Reshaping a nanobody against an outer membrane efflux family protein

A phenylalanine near the end of a helix marked the binding site on the target, an outer membrane efflux family protein. Its ring lay among leucine, isoleucine and valine side chains, just before a short C-terminal tail. Every structure and outcome here came from computer prediction, and none was tested at the bench.

Target sequence: MDQAQCSIGANQMNYSILAETELNQKISLFQKAVEAYVLNRTLENSMALAKAKAELAAFVLRGV

Starting nanobody: EVQLVESGGGLVQPGRSLTLSCAASGFTVSSYPMGWYRQAPGKQRELVAAIIRGFTLYADSVKGRFTISRDNAKNSIYLQMNSLRPEDTALYYCAARRLRSRGHYWGQGTQVTVSS

A model of the two together, with the target as the first chain:
């Protein structure tokens, strides 16, 4: 299993692994952005939080 | 067999509250991103609220008024909808984001109508 979406059979297994990994990465990014914003409510931190939230929401919506 | 069954929709006056329920079978609700979506006539289906492990997300239009929750013992998710507005009128769907393939599992939908 070398690359995401390299073949139909490998693609289904890679999709499952990559989807779970992508979910974990999006959650981690969102958690870090929330923590940063809570500690320091700058415009930069607000924008990073909005972006992280939008990316997690887009992951949830994908395939609708 | 995966199944999602929504209930709790109805006709309510503006400013009132409703609780939607979604009972799941064939999978464990805590293992998947779960969400509530809505579709009004002539509009695209939109995400209203999602619960992902211990985190919740809300559309800006419902933040502060709606609360998503999960009861693992009943294998269910809920949407508490407070301060309802006519703009909240829609068919509300429960969904699970699939992780082993593309797409979602969907319920049949439950209608919420907010009108004087």

Residues were numbered sequentially along each chain, without an antibody scheme. In the starting model, the binder's CDR3 loop met that phenylalanine, target Phe59, through Arg97 and Leu99. CDR2 lay against target Ile27, Leu56 and Val60, while framework residues reached target Leu61 and Val64. All substitutions were in the binder, and each trial was built on the current lead, initially the starting nanobody.

1. Threonine in place of Ser31, isoleucine in place of Pro33, serine in place of Leu99 and phenylalanine in place of His104 were expected to hurt. Binder Leu99 had rested on target Leu23 and Phe59, and His104 had made a hydrogen bond to the target's Val60 backbone that a phenylalanine ring could not. No reliable pose emerged, and no single substitution could be blamed.

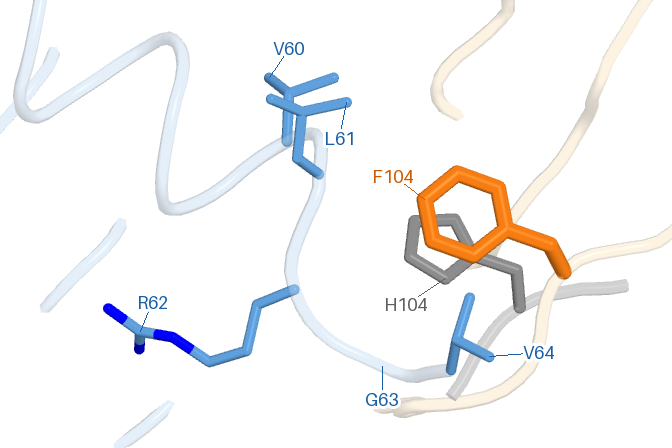
Phenylalanine (orange) in place of His104 (gray), with target Val60 to Val64 (blue). Throughout, dashed lines are the polar contacts of just the one model drawn; a bond that most other predictions lack is treated as absent in the text.

2. Phenylalanine in place of Leu99, alone, was expected to hurt. The variant could not be placed with confidence, so the contacts offered little explanation. In this background, the ring may have fitted target Leu23 and Phe59 less easily than leucine had.

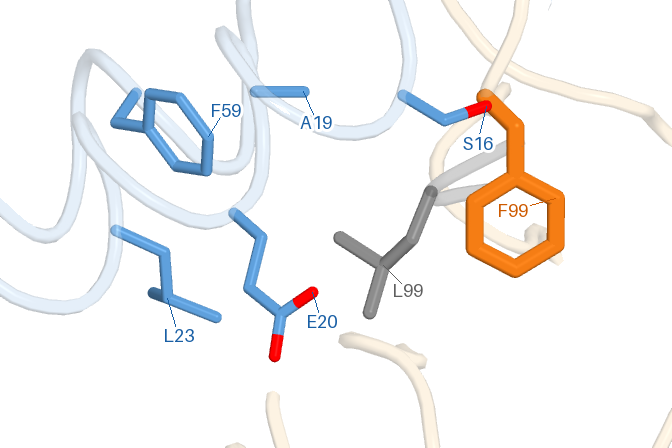
Phenylalanine in place of Leu99, with target Leu23 and Phe59.

3. Valine in place of both Pro33 and Leu99 was expected to make little difference. Binder position 33 moved from target Leu23 to Val60, while Val99 kept leucine's partners and added target Glu20. Binder Arg100 also gained a salt bridge to Glu20, but Arg97 stopped packing against Val60. The pair was not adopted.

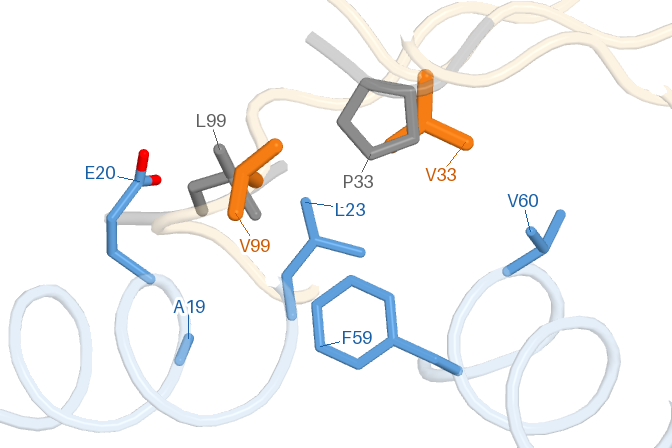
Valine in place of Pro33 and Leu99, with target Glu20, Leu23, Phe59 and Val60.

4. Valine in place of Pro33 and Leu99, aspartate in place of Gly54 and tryptophan in place of His104 were expected to help, and gave the new current lead. Binder Trp104 kept histidine's contacts with target Leu61 and Val64, added Gly63, and hydrogen-bonded to the backbone of Arg62 instead of Val60. Binder Phe55 shifted onto target Leu56 and Val60, which binder Ile52 left. Since the valines had been neutral and Asp54 made no lasting contact, the broad indole covering the tail was a plausible cause, though it was not isolated.

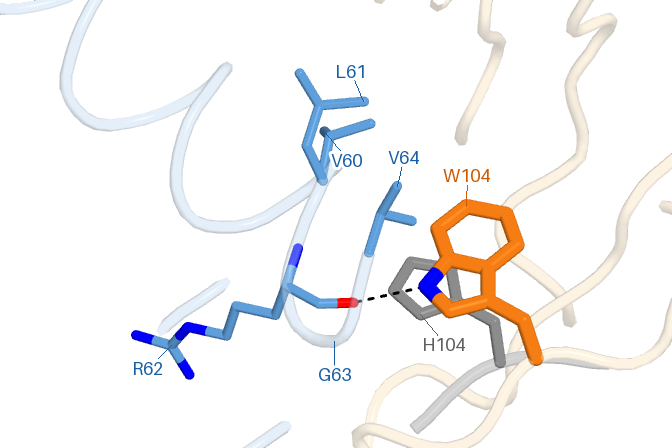
Tryptophan in place of His104, with target Val60 to Val64.

5. Isoleucine in place of Val33, leucine in place of Arg53, tryptophan in place of Phe55 and lysine in place of Arg97 were expected to hurt badly. In the current lead, Arg53 formed a salt bridge with target Glu20 and a hydrogen bond with Asn24, while binder Arg97 bonded to the target backbone at Phe59, Val60 and Arg62. Disturbing these polar anchors may explain why no dependable pose remained.

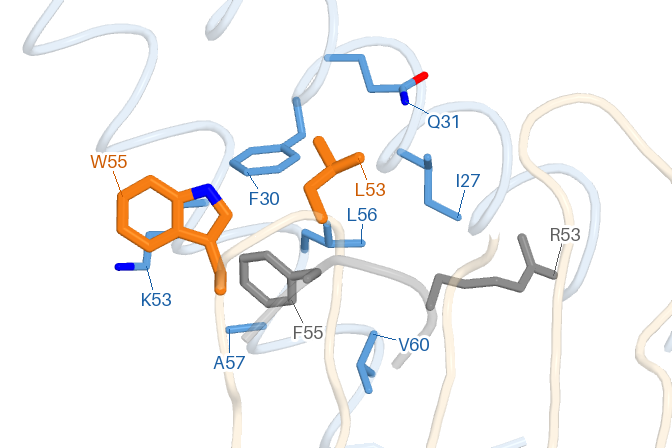
Tryptophan in place of Phe55 and leucine in place of Arg53, with target Ile27, Phe30 and Leu56.

6. With tyrosine in place of Ala50, the change was expected to hurt severely. The alanine had only grazed target Val60, and the variant had no trustworthy pose. A light contact need not mean spare room, and the ring probably crowded the interface.

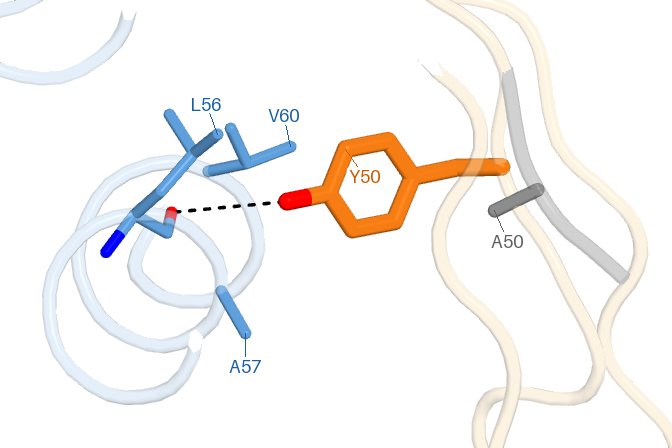
Tyrosine in place of Ala50, with target Leu56, Ala57 and Val60.

7. Alanine in place of Arg53, serine in place of Phe55, leucine in place of Arg97 and threonine in place of Arg102 were expected to hurt greatly. The set removed both polar anchors and the ring that had lain against target Phe30, Leu56 and Val60. Any of these losses could have caused the uncertain placement that followed.

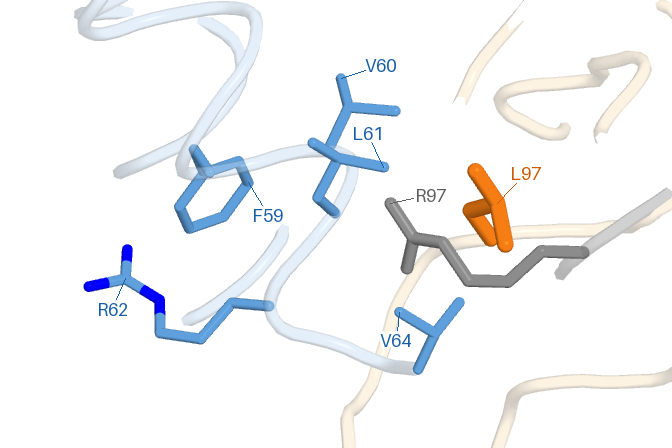
Leucine in place of Arg97, with target Phe59, Val60 and Arg62.

8. Valine in place of Ile52 and alanine in place of Arg98 were expected to help, and both were carried forward. Binder Val52 touched target Leu23 as isoleucine had, and position 98 had no stable target contact before or after. The contacts did not explain the gain.

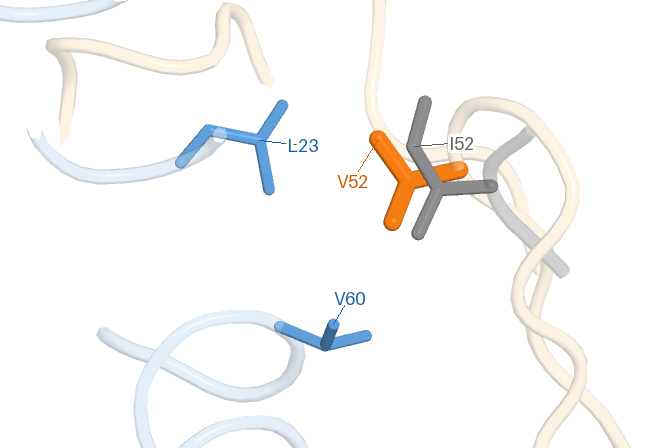
Valine in place of Ile52, with target Leu23 and Val60.

9. Putting alanine in place of Leu57 was expected to hurt sharply. The binder's leucine had nestled against target Ala57 and Leu61. A methyl group was probably too short to cover that hydrophobic surface, and the model found no convincing arrangement.

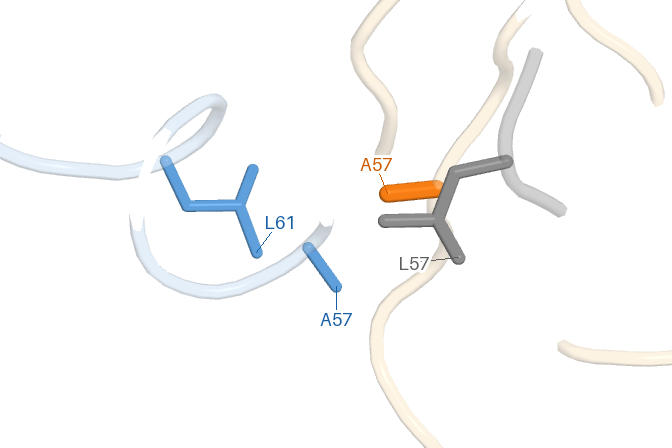
Alanine in place of binder Leu57, with target Ala57 and Leu61.

10. Tryptophan in place of Arg53 was expected to hurt a great deal. The indole still touched the same target residues, Glu20, Leu23, Asn24 and Ile27, but the salt bridge to Glu20 and the hydrogen bond to Asn24 were gone. Filling the space was apparently no substitute for matching the charge and polarity of this patch.

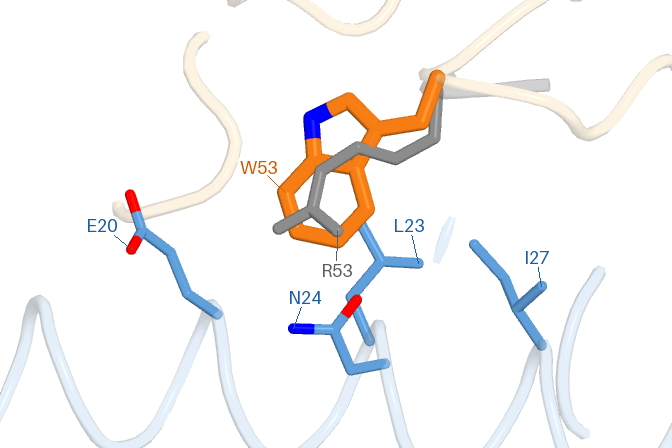
Tryptophan in place of Arg53, with target Glu20, Leu23, Asn24 and Ile27.

11. Tyrosine in place of both Arg53 and Phe55, isoleucine in place of Leu57 and glutamate in place of Arg102 were expected to hurt badly. Binder Arg102 had sat near the like-charged target Arg62, so an acid might have suited it. Without a credible pose, any such benefit could not be separated from the other changes, including the lost salt bridge to target Glu20.

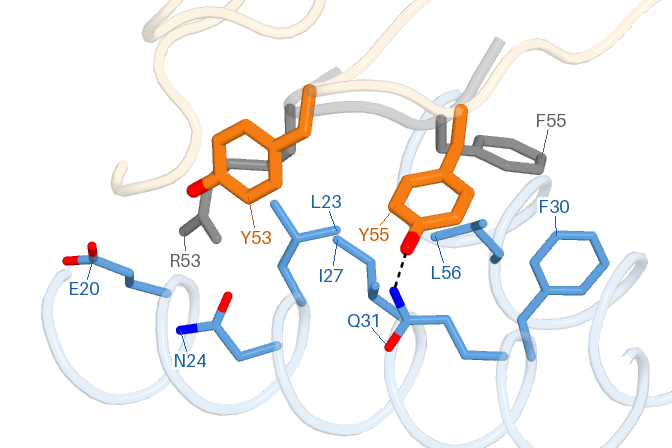
Tyrosine in place of Arg53 and Phe55, with target Glu20, Asn24, Ile27 and Phe30.

12. Together, threonine in place of Val33, leucine in place of Arg97, phenylalanine in place of Arg100 and glutamine in place of Arg102 were expected to hurt severely. Binder Arg100 had merely brushed target Ser16 and Ala19, so the loss of Arg97's bonds to the target backbone seemed a likelier cause. The variant's position was unresolved.

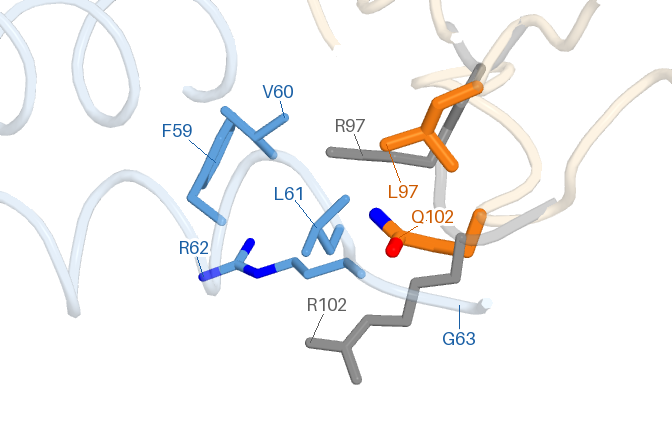
Leucine in place of Arg97 and glutamine in place of Arg102, overlaid on the earlier pose, with target Phe59 to Gly63.

13. On its own, leucine in place of Arg97 was expected to hurt greatly. Arginine's guanidinium group can donate hydrogen bonds to the free backbone carbonyls at a helix end, as it apparently did at target Phe59, Val60 and Arg62. Leucine's side chain cannot, and this substitution alone was enough to leave no reliable pose.

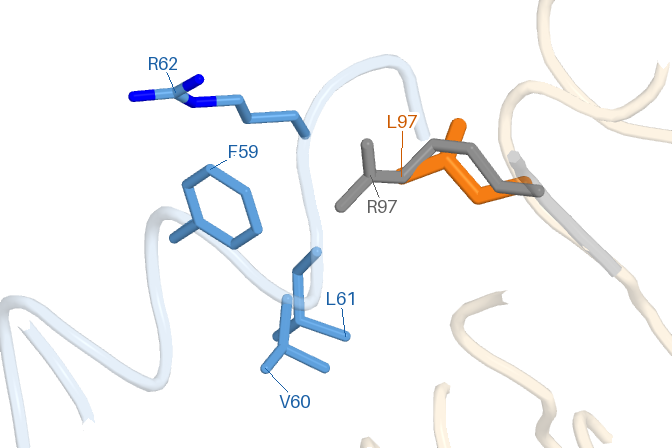
Leucine in place of Arg97, overlaid on the earlier pose, with target Phe59 to Arg62.

14. Tyrosine in place of both Val33 and Val99, lysine in place of Arg97 and phenylalanine in place of Trp104 were expected to hurt sharply. Lysine kept the charge but lacked arginine's broad array of donors, and phenylalanine offered the target's tail less surface than tryptophan. With bulk also added at both valines and no settled pose, the cause stayed open.

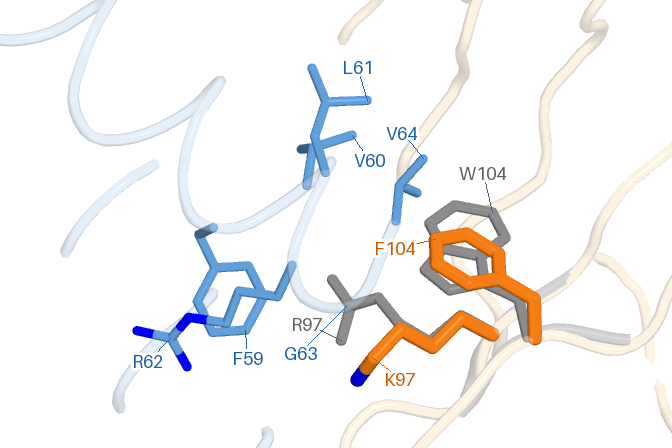
Phenylalanine in place of Trp104 and lysine in place of Arg97, overlaid on the earlier pose, with target Phe59 to Val64.

15. Leucine in place of Arg97, paired with serine in place of Arg102, was expected to hurt badly. Removing the positive charge beside target Arg62 evidently did not make up for the lost backbone bonds, and placement was again uncertain.

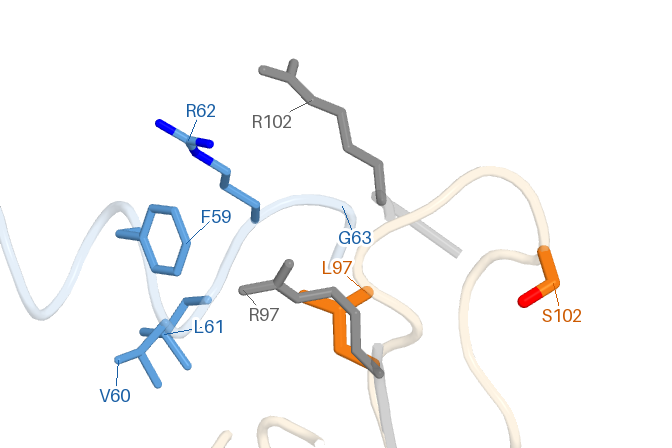
Leucine in place of Arg97 and serine in place of Arg102, overlaid on the earlier pose, with target Phe59 to Gly63.

16. Phenylalanine in place of Val99 was expected to help, and entered the current lead. The ring kept valine's contacts with target Ala19, Leu23 and Phe59 and also reached Glu20, although binder Arg97 lost its bond to target Val60. The same residue had been unfavorable in trial 2, which suggested that the substitutions adopted since then had changed how the loop accommodated it.

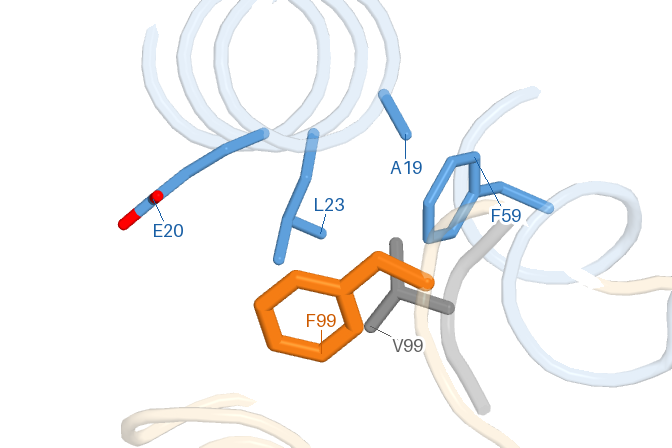
Phenylalanine in place of Val99, with target Ala19, Glu20, Leu23 and Phe59.

17. Tryptophan in place of Val52, glutamine in place of Arg53 and aspartate in place of both Arg97 and Arg100 were expected to hurt severely. Glutamine could not form a salt bridge with target Glu20, and aspartate was a poor match for the backbone oxygens of target Phe59 and Arg62. Either could have contributed to the lack of a convincing pose.

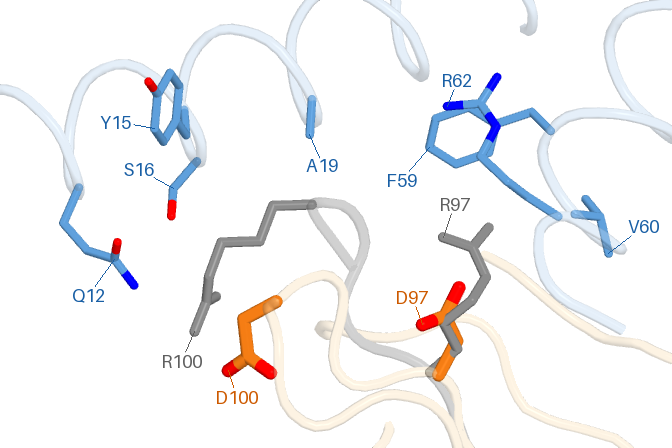
Aspartate in place of Arg97 and Arg100, overlaid on the earlier pose, with target Tyr15, Ser16, Phe59 and Arg62.

18. Isoleucine in place of Val33 and Arg102, with valine in place of Phe55 and Leu57, was expected to hurt greatly. The short valines probably could not span the target surface formed by Phe30, Leu56, Ala57, Val60 and Leu61, though there was no dependable model to confirm this.

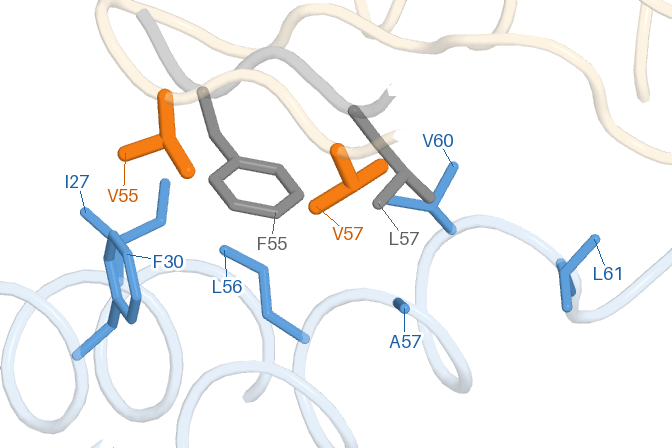
Valine in place of Phe55 and Leu57, with target Phe30, Leu56, Val60 and Leu61.

19. Leucine in place of Phe55 was expected to hurt a great deal. It touched target Ile27 and Phe30 but no longer reached Leu56 or Val60, and binder Phe99 lost target Ala19 and Phe59. The ring at position 55 thus seemed to help seat CDR3 as well as its own loop.

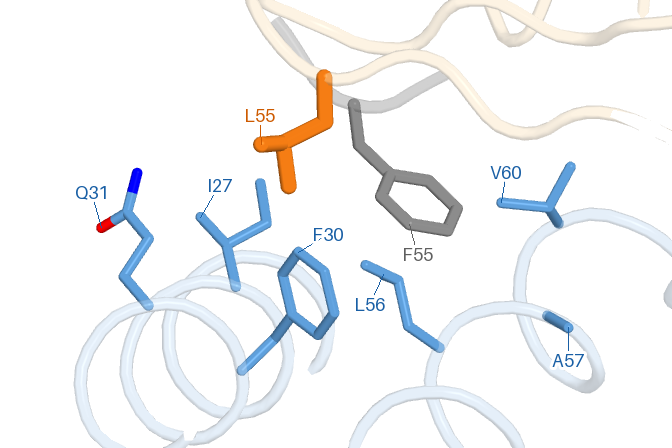
Leucine in place of Phe55, with target Ile27, Phe30, Leu56 and Val60.

The best design came from trial 16 and differed from the start by Val33, Val52, Asp54, Ala98, Phe99 and Trp104. It was predicted to be far better than the starting nanobody, with moderate confidence in its modelled interface.

Final sequence: EVQLVESGGGLVQPGRSLTLSCAASGFTVSSYVMGWYRQAPGKQRELVAAIVRDFTLYADSVKGRFTISRDNAKNSIYLQMNSLRPEDTALYYCAARAFRSRGWYWGQGTQVTVSS

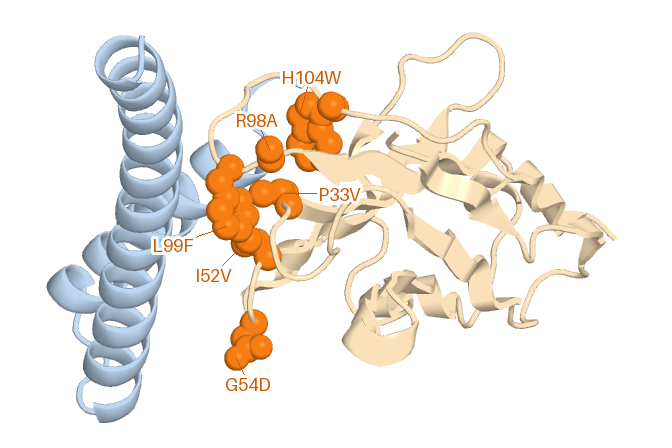
The final complex, with the target pale blue, the binder pale orange and side chains that differ from the start as orange spheres.

The predictions favored a hydrophobic center held by arginines at binder positions 53 and 97, the first facing target Glu20 and Asn24 and the second bonding to the backbone at the helix end. In that center, they favored phenylalanine at 55 against target Phe30, Leu56 and Val60, and leucine at 57 against target Ala57 and Leu61. Phenylalanine at 99 suited target Leu23 and Phe59, but only in the improved background. Tryptophan at 104 over the tail and valines at 33 and 52 belonged to favorable combinations, without being tested alone. The predictions argued against trading either anchoring arginine for a hydrophobic residue, shrinking position 55 or 57, or placing a bulky ring at position 50.